# A nanobody against a tail terminator protein

The target is a tail terminator protein from Streptosporangiaceae, or possibly one domain of it.

Target sequence: MVDVEALVATWIEANVDNIRGMSETPANLDALVPVAKVRRVGGPYDGFKADRATVDIDVFDSTRDGAIAAALHVQWALHHRFDRSKVGDAVVCRVETLTSPRPLPYDNTGLRRFGATYRITVHSA

Starting nanobody: DVQLVESGGGLVQPGGSLRLSCAASGRGFSRRGMGWFRQAPGKAREFVVAISRVGDTDDAVSLEGRFTISRDNAKNTVYLQINSLRPEDTAVYYCASLRPFSFREELYLSLADYWGQGTLVTVSS

Here is the predicted structure of the unmutated complex.
Amino acid sequence: MVDVEALVATWIEANVDNIRGMSETPANLDALVPVAKVRRVGGPYDGFKADRATVDIDVFDSTRDGAIAAALHVQWALHHRFDRSKVGDAVVCRVETLTSPRPLPYDNTGLRRFGATYRITVHSA
Amino acid sequence: DVQLVESGGGLVQPGGSLRLSCAASGRGFSRRGMGWFRQAPGKAREFVVAISRVGDTDDAVSLEGRFTISRDNAKNTVYLQINSLRPEDTAVYYCASLRPFSFREELYLSLADYWGQGTLVTVSS
Repeated sequence: MVDVEALVATWIEANVDNIRGMSETPANLDALVPVAKVRRVGGPYDGFKADRATVDIDVFDSTRDGAIAAALHVQWALHHRFDRSKVGDAVVCRVETLTSPRPLPYDNTGLRRFGATYRITVHSA
Repeated sequence: DVQLVESGGGLVQPGGSLRLSCAASGRGFSRRGMGWFRQAPGKAREFVVAISRVGDTDDAVSLEGRFTISRDNAKNTVYLQINSLRPEDTAVYYCASLRPFSFREELYLSLADYWGQGTLVTVSS
């Protein structure tokens, strides 16, 4: 079974411009932005090969324009380059946007946060 | 800490073509999006075209596809091909790196963080 959080975070960092991918936000997040935080929030696994993960991706940056720009680029890249690709031992069968990037509150007011939710269907090789 | 130097500007006749180059030095070129902007006399600097680290492009709709960006990551160089030149294309052309990349042309000016010194293109009259 594929670790979808690690798969997606690593892929974003390798393929999307000037962004770090991670599964948790560290205390020094403001020194690391732009950051894409990838968190699996559910989704079924068929008990065989198919994992239909529901994944939240929050993009952080120091400015609103930076955060929304990076969030939209992540969304675009997931649909046009990640979808129907093979990444290591994983096959990305389908990417769906469930909720497009939207502003979310964050405790550190020096940062801007845009969150989106995707369904990512992955088959293990 | 990307340094950018444009070249290739000059005097051209209406209807002609010109290719500008932008040589990048320093760290981080291969992870960043790049863009071309221009500033005509007495006007604000405006977005022309952008290219992501992986070669996806976005261009200003008003320029009618006459401007084509490309990049060569092995040579740390970005190019701008300008076709069907018009007198209103007379401007200083700037290369810039983009902190994040976006598919929203209205954001690119605010996303640019490192700028070249510019190269003058004059379309004759």

Numbering is sequential along each chain rather than by an antibody scheme. The target's site includes a helical face carrying D65, A69, A70, L72, H73 and W76, with R81 further along. Beside it lie the stretch from E13 to N18, where a helix runs into a loop, and D61 on a strand.

All structures and effects on binding described here come from computation, not from experiment. Each round makes one or more replacements in the best design so far, called the reference, and is compared with it.

## CDR3 and the helical face

Round 1 makes F103→V in the binder's CDR3, where the phenylalanine rests against target W76. This is predicted to destabilize the complex severely. The variant has no reliable pose, so its contacts are unknown, but valine is probably too short to stand in for a ring against tryptophan.

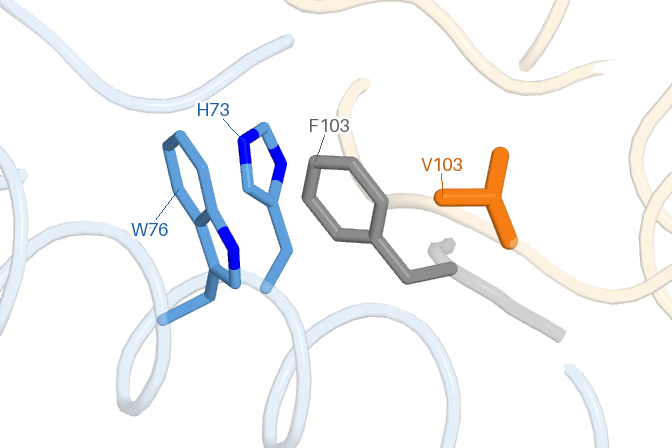
F103→V laid onto the earlier design's pose near target H73 and W76, with the old side chain gray, the new one orange and target residues blue. Dashes in these pictures mark polar contacts in a single prediction; the text follows the consensus of the predictions, so the two can differ.

Round 2 tries S110→K, at a CDR3 serine that hydrogen-bonds to target D65. Predicted stability is essentially unchanged, and the serine stays. The lysine only grazes D65, which also loses contact with binder L107. The hydrogen bond seems dispensable, though a nearby positive charge may partly compensate.

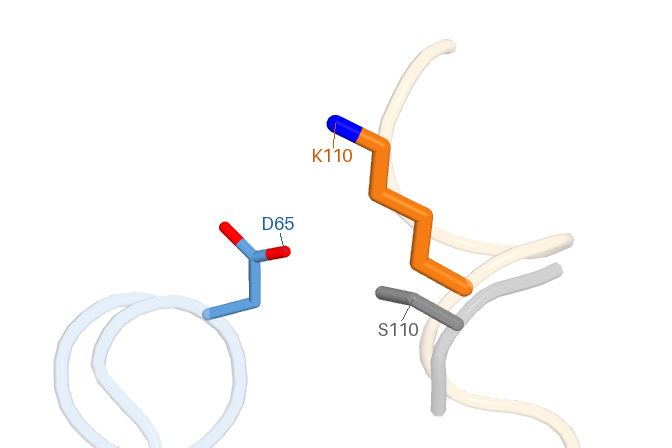
S110→K beside target D65.

In round 3, F101→M replaces a CDR3 ring lying against target D17 and H73. The replacement is predicted to stabilize the complex, and this design becomes the reference. The backbone of M101 now hydrogen-bonds to both target residues, and binder F103 gains contact with H73. A slimmer, flexible side chain may let the loop settle closer to the target.

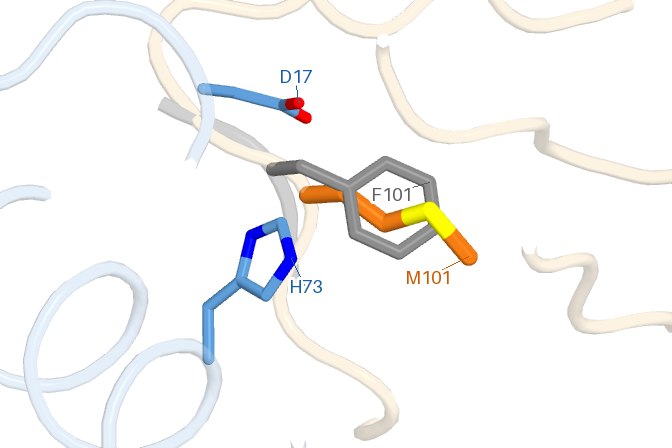
F101→M with target D17 and H73.

Round 4 makes S102→P next door, where the serine touches target A69. The prediction shows no real change in stability, so the reference stands. Proline touches both A69 and L72 of the target, while binder V54 reaches target N15 and binder R99 hydrogen-bonds to target T63. However, binder R99, L107 and S110 lose their links to target N18, A69 and D65, respectively. The gains and losses appear to cancel.

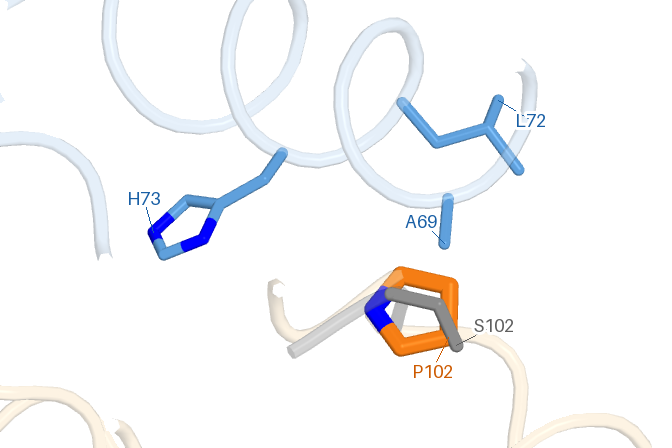
S102→P near target A69, L72 and H73.

## CDR1, CDR2 and the flanks of the site

Round 5 introduces G33→Y in CDR1, where the glycine's backbone hydrogen-bonds to target D17. A large destabilization of the complex is predicted, and no dependable pose emerges. Glycine allows a very close backbone approach, which a bulky side chain probably obstructs.

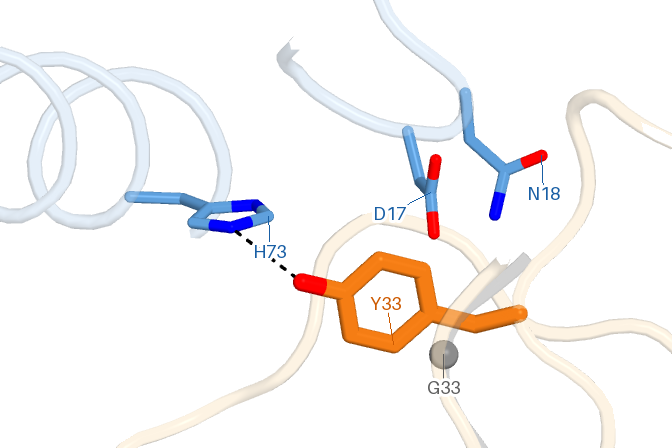
G33→Y with target D17, N18 and H73.

Round 6 turns to CDR2 with D56→Y. The aspartate lies against target W76 and R81 and forms a salt bridge with the latter. This replacement is predicted to destabilize the complex greatly, and the binder cannot be placed with confidence. Tyrosine cannot form the salt bridge, so losing the charge is a likely cause.

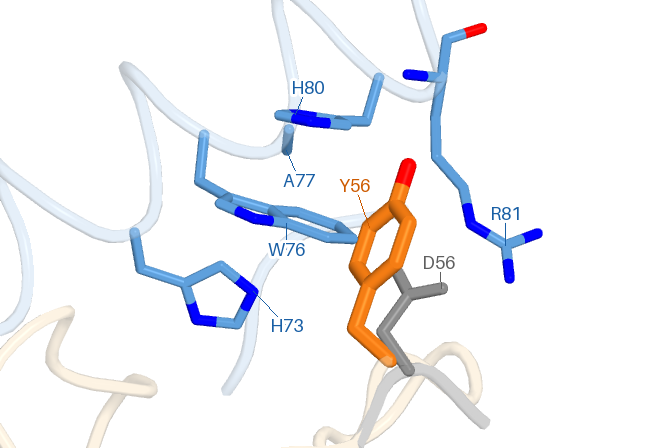
D56→Y laid onto the earlier design's pose, with target H73, W76, A77, H80 and R81.

Round 7 combines R31→Q/R99→V. In CDR1, R31 hydrogen-bonds to the backbone of target E13 and pairs backbone to backbone with N18. In CDR3, R99 touches target P34, forms a salt bridge with D61 and bonds through its backbone to N18. Together, the replacements are predicted to destabilize the complex sharply, leaving no trustworthy pose. Valine cannot pair with an acid, and glutamine is shorter than arginine and uncharged, but neither can be blamed individually.

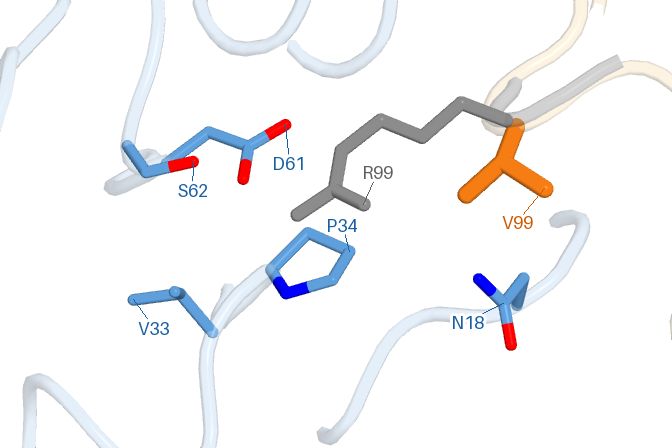
R99→V among target N18, V33, P34, D61 and S62.

Round 8 pairs R53→K/P100→A. In CDR2, R53 hydrogen-bonds to the backbone of target E13, A14 and V16, touches N15 and D17, and bonds to D17 through its own backbone. In CDR3, P100 sits against target A69 and A70. The pair is predicted to stabilize the complex and is carried into the new reference.

K53 keeps the arginine's interactions and also rests against target V16. A100 keeps the proline's contacts, while binder L107 leaves target A69. Lysine's compact, positive tip may suit the carbonyls exposed at the end of the helix, and alanine may relax CDR3. The contacts change too little to explain the gain or to credit either replacement.

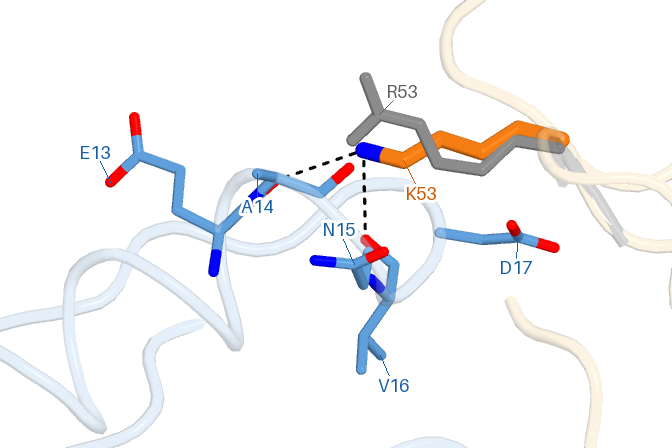
R53→K beside target E13, A14, N15, V16 and D17.

Round 9 tests D56→Q, again at the binder aspartate that touches target W76 and pairs with R81. The complex is predicted to be strongly destabilized. Glutamine only brushes W76, and the salt bridge is gone. Binder V54 also loses its contact and backbone hydrogen bond with target R81, and binder S102 leaves target A69, although binder F103 reaches target L72. Taken with the tyrosine variant, this suggests that the position needs a negative charge, and that polarity alone is not enough.

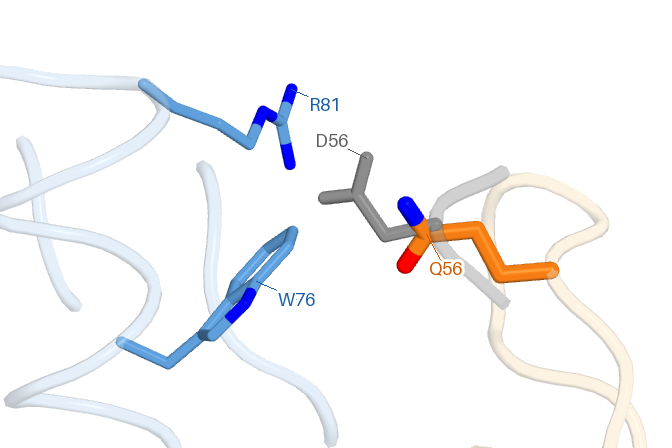
D56→Q with target W76 and R81.

## Along the helix from target D65 to W76

Round 10 makes L111→R in CDR3, where the leucine covers target D65 and A69. This is predicted to destabilize the complex. Arginine still touches A69 but forms no salt bridge with D65. In CDR2, V54 trades target R81 for N15, and K53 loses its hydrogen bond to target A14. A long, charged side chain probably fits this patch less snugly than leucine and shifts the binder.

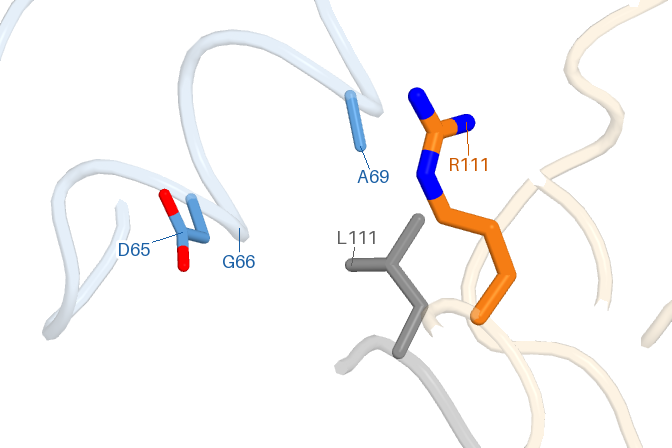
L111→R near target D65, G66 and A69.

Round 11 tries F103→I, at the binder ring that now spans target H73 and W76. A less stable complex is predicted. Isoleucine touches target L72 instead of either ring. Binder V54 and D56 lose their close packing against target R81, while binder L107 gains contact with target D65. As with valine, a branched side chain seems a poor substitute for a flat aromatic face.

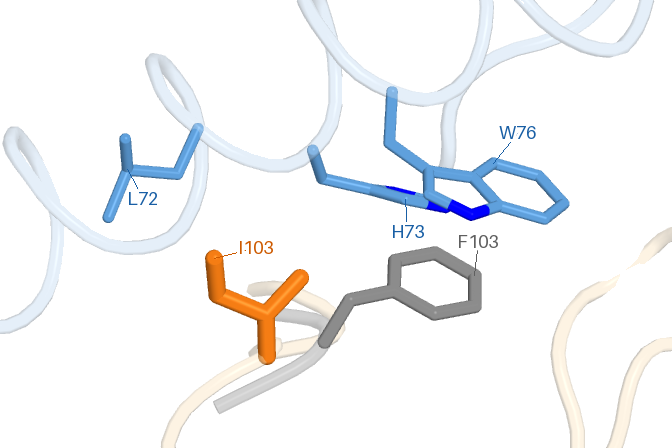
F103→I with target L72, H73 and W76.

In round 12, S110→D replaces the binder serine that hydrogen-bonds to target D65. The predicted destabilization is large. Aspartate hardly meets D65, binder R99 loses its salt bridge with target D61, and binder A100 and L111 part from target A70 and D65, respectively. Since lysine is tolerated here, the likely problem is repulsion between neighbouring acids rather than the missing hydrogen bond.

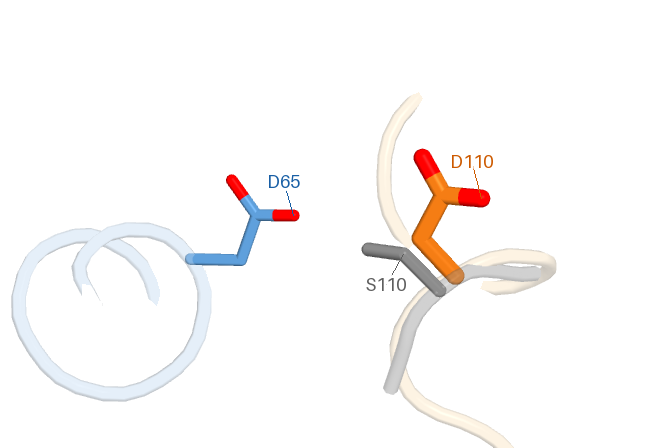
S110→D beside target D65.

## Around target D17, H73 and W76

Round 13 makes G33→R, at the CDR1 glycine whose backbone bonds to target D17. The replacement is predicted to destabilize the complex heavily. Arginine does form a salt bridge with D17, and binder M101 gains contact with target W76, but the backbone hydrogen bond at position 33 disappears. Binder K53 loses its bond to target V16, binder V54 leaves target R81, and binder R31 comes near the like-charged target R20. As with tyrosine, there seems to be too little room, even for a side chain of complementary charge.

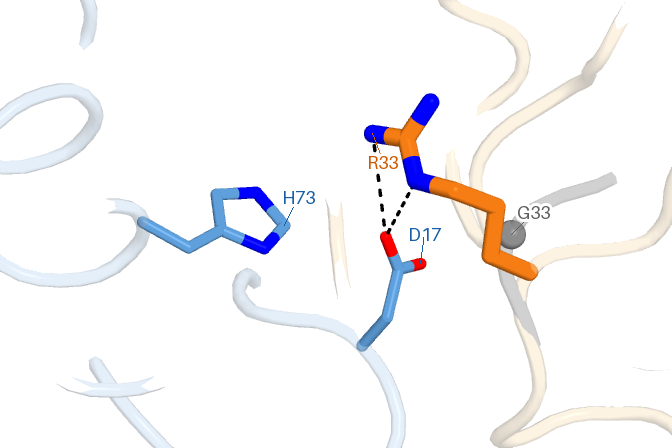
G33→R with target D17 and H73.

Round 14 adds a hydroxyl, through F103→Y, to the binder ring lying against target H73 and W76. This is predicted to destabilize the complex. Tyrosine keeps the same partners, so the contacts do not explain the result. One possibility is that the hydroxyl is partly buried without a hydrogen-bonding partner.

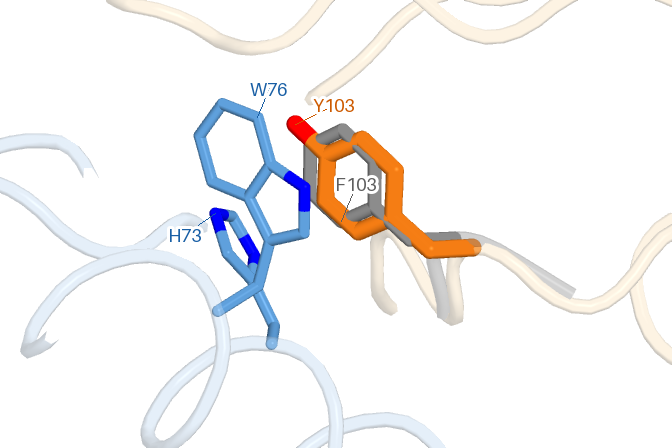
F103→Y against target H73 and W76.

Round 15 combines D56→W/M101→T. Binder D56 touches target W76 and pairs with R81, while binder M101 rests against target H73 and bonds to it through its backbone. The combination is predicted to destabilize the complex markedly.

Tryptophan spreads over target W11, N15, W76, A77 and R81, and threonine hydrogen-bonds to target D17 and H73. Yet the salt bridge is lost, binder V54 leaves target R81, and binder R99 loses its bond to target N18. The result fits a need for negative charge at position 56 that broader contact does not meet, although threonine may also contribute.

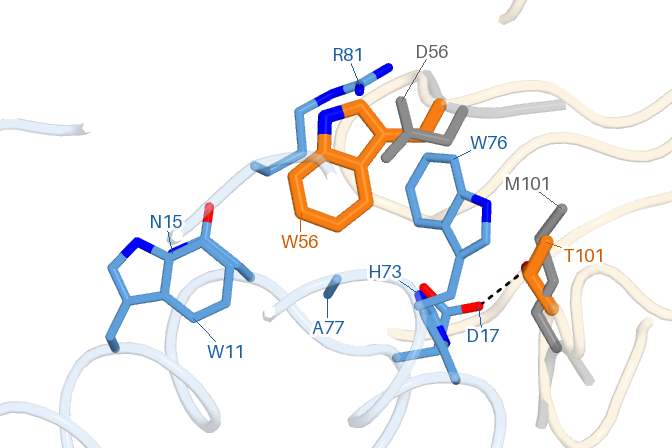
D56→W/M101→T with target W11, N15, D17, H73, W76, A77 and R81.

Round 16 makes F103→L/S110→K, replacing the binder ring against target H73 and W76 and the serine bonded to target D65. A far less stable complex is predicted. Leucine touches target L72 and W76 but misses H73, while lysine now forms a salt bridge with D65. Binder R99 adds contacts with target D61 and S62, and binder M101 with target D17, but binder V54 leaves target R81 and binder D56 leaves target W76. Because S110→K alone is neutral in an earlier reference, losing the ring is the likelier cause, though leucine is never tested alone.

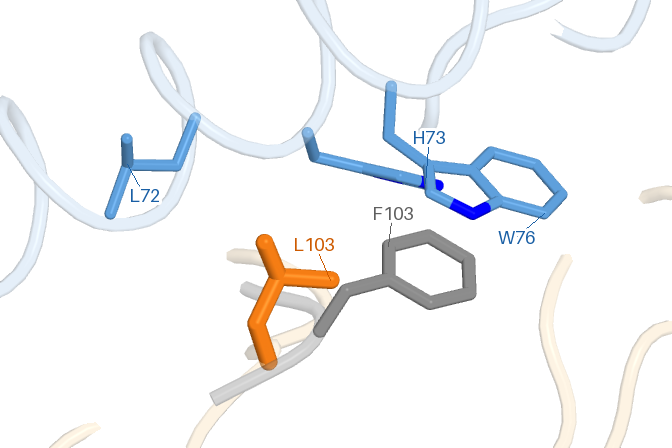
F103→L near target L72, H73 and W76.

## What this target wants from a binder

The best design comes from round 8 and carries R53→K/P100→A/F101→M. It is predicted to form a much more stable complex than the starting nanobody, with a confidently modelled interface.

Final nanobody: DVQLVESGGGLVQPGGSLRLSCAASGRGFSRRGMGWFRQAPGKAREFVVAISKVGDTDDAVSLEGRFTISRDNAKNTVYLQINSLRPEDTAVYYCASLRAMSFREELYLSLADYWGQGTLVTVSS

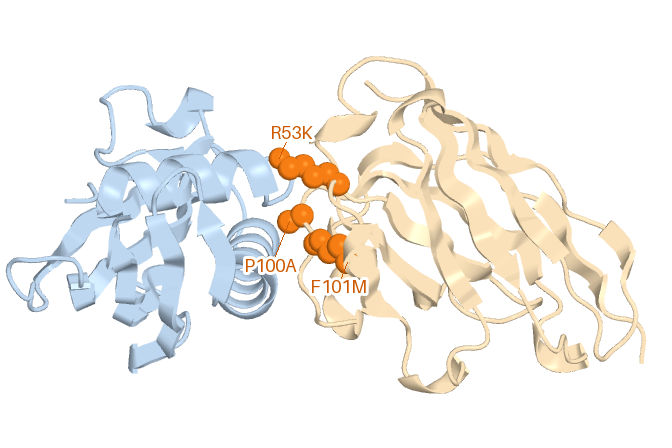
The whole final complex, with the target pale blue, the binder pale orange and the side chains that differ from the start as orange spheres.

On the helical face, the predictions favor phenylalanine at binder position 103 against target H73 and W76, flexible methionine at 101 beside target H73, and leucine at 111 over target D65 and A69. On the flanks, they favor aspartate at 56 to pair with target R81, and glycine at 33 to bring the backbone close to target D17.

Lysine at binder position 53, bonding to the target backbone around E13 to V16, and alanine at 100, against target A69 and A70, are favored as a pair. Binder R31 and R99 are best kept, although they too are tested only together. There is some latitude at 102, which accepts proline, and at 110, which accepts lysine.

The predictions argue against bulk at binder position 33, neutral residues at 56, aliphatic side chains or tyrosine at 103, an acid at 110 and arginine at 111. They favor preserving the close fit across all three loops over adding a salt bridge or a larger contact patch that disturbs it.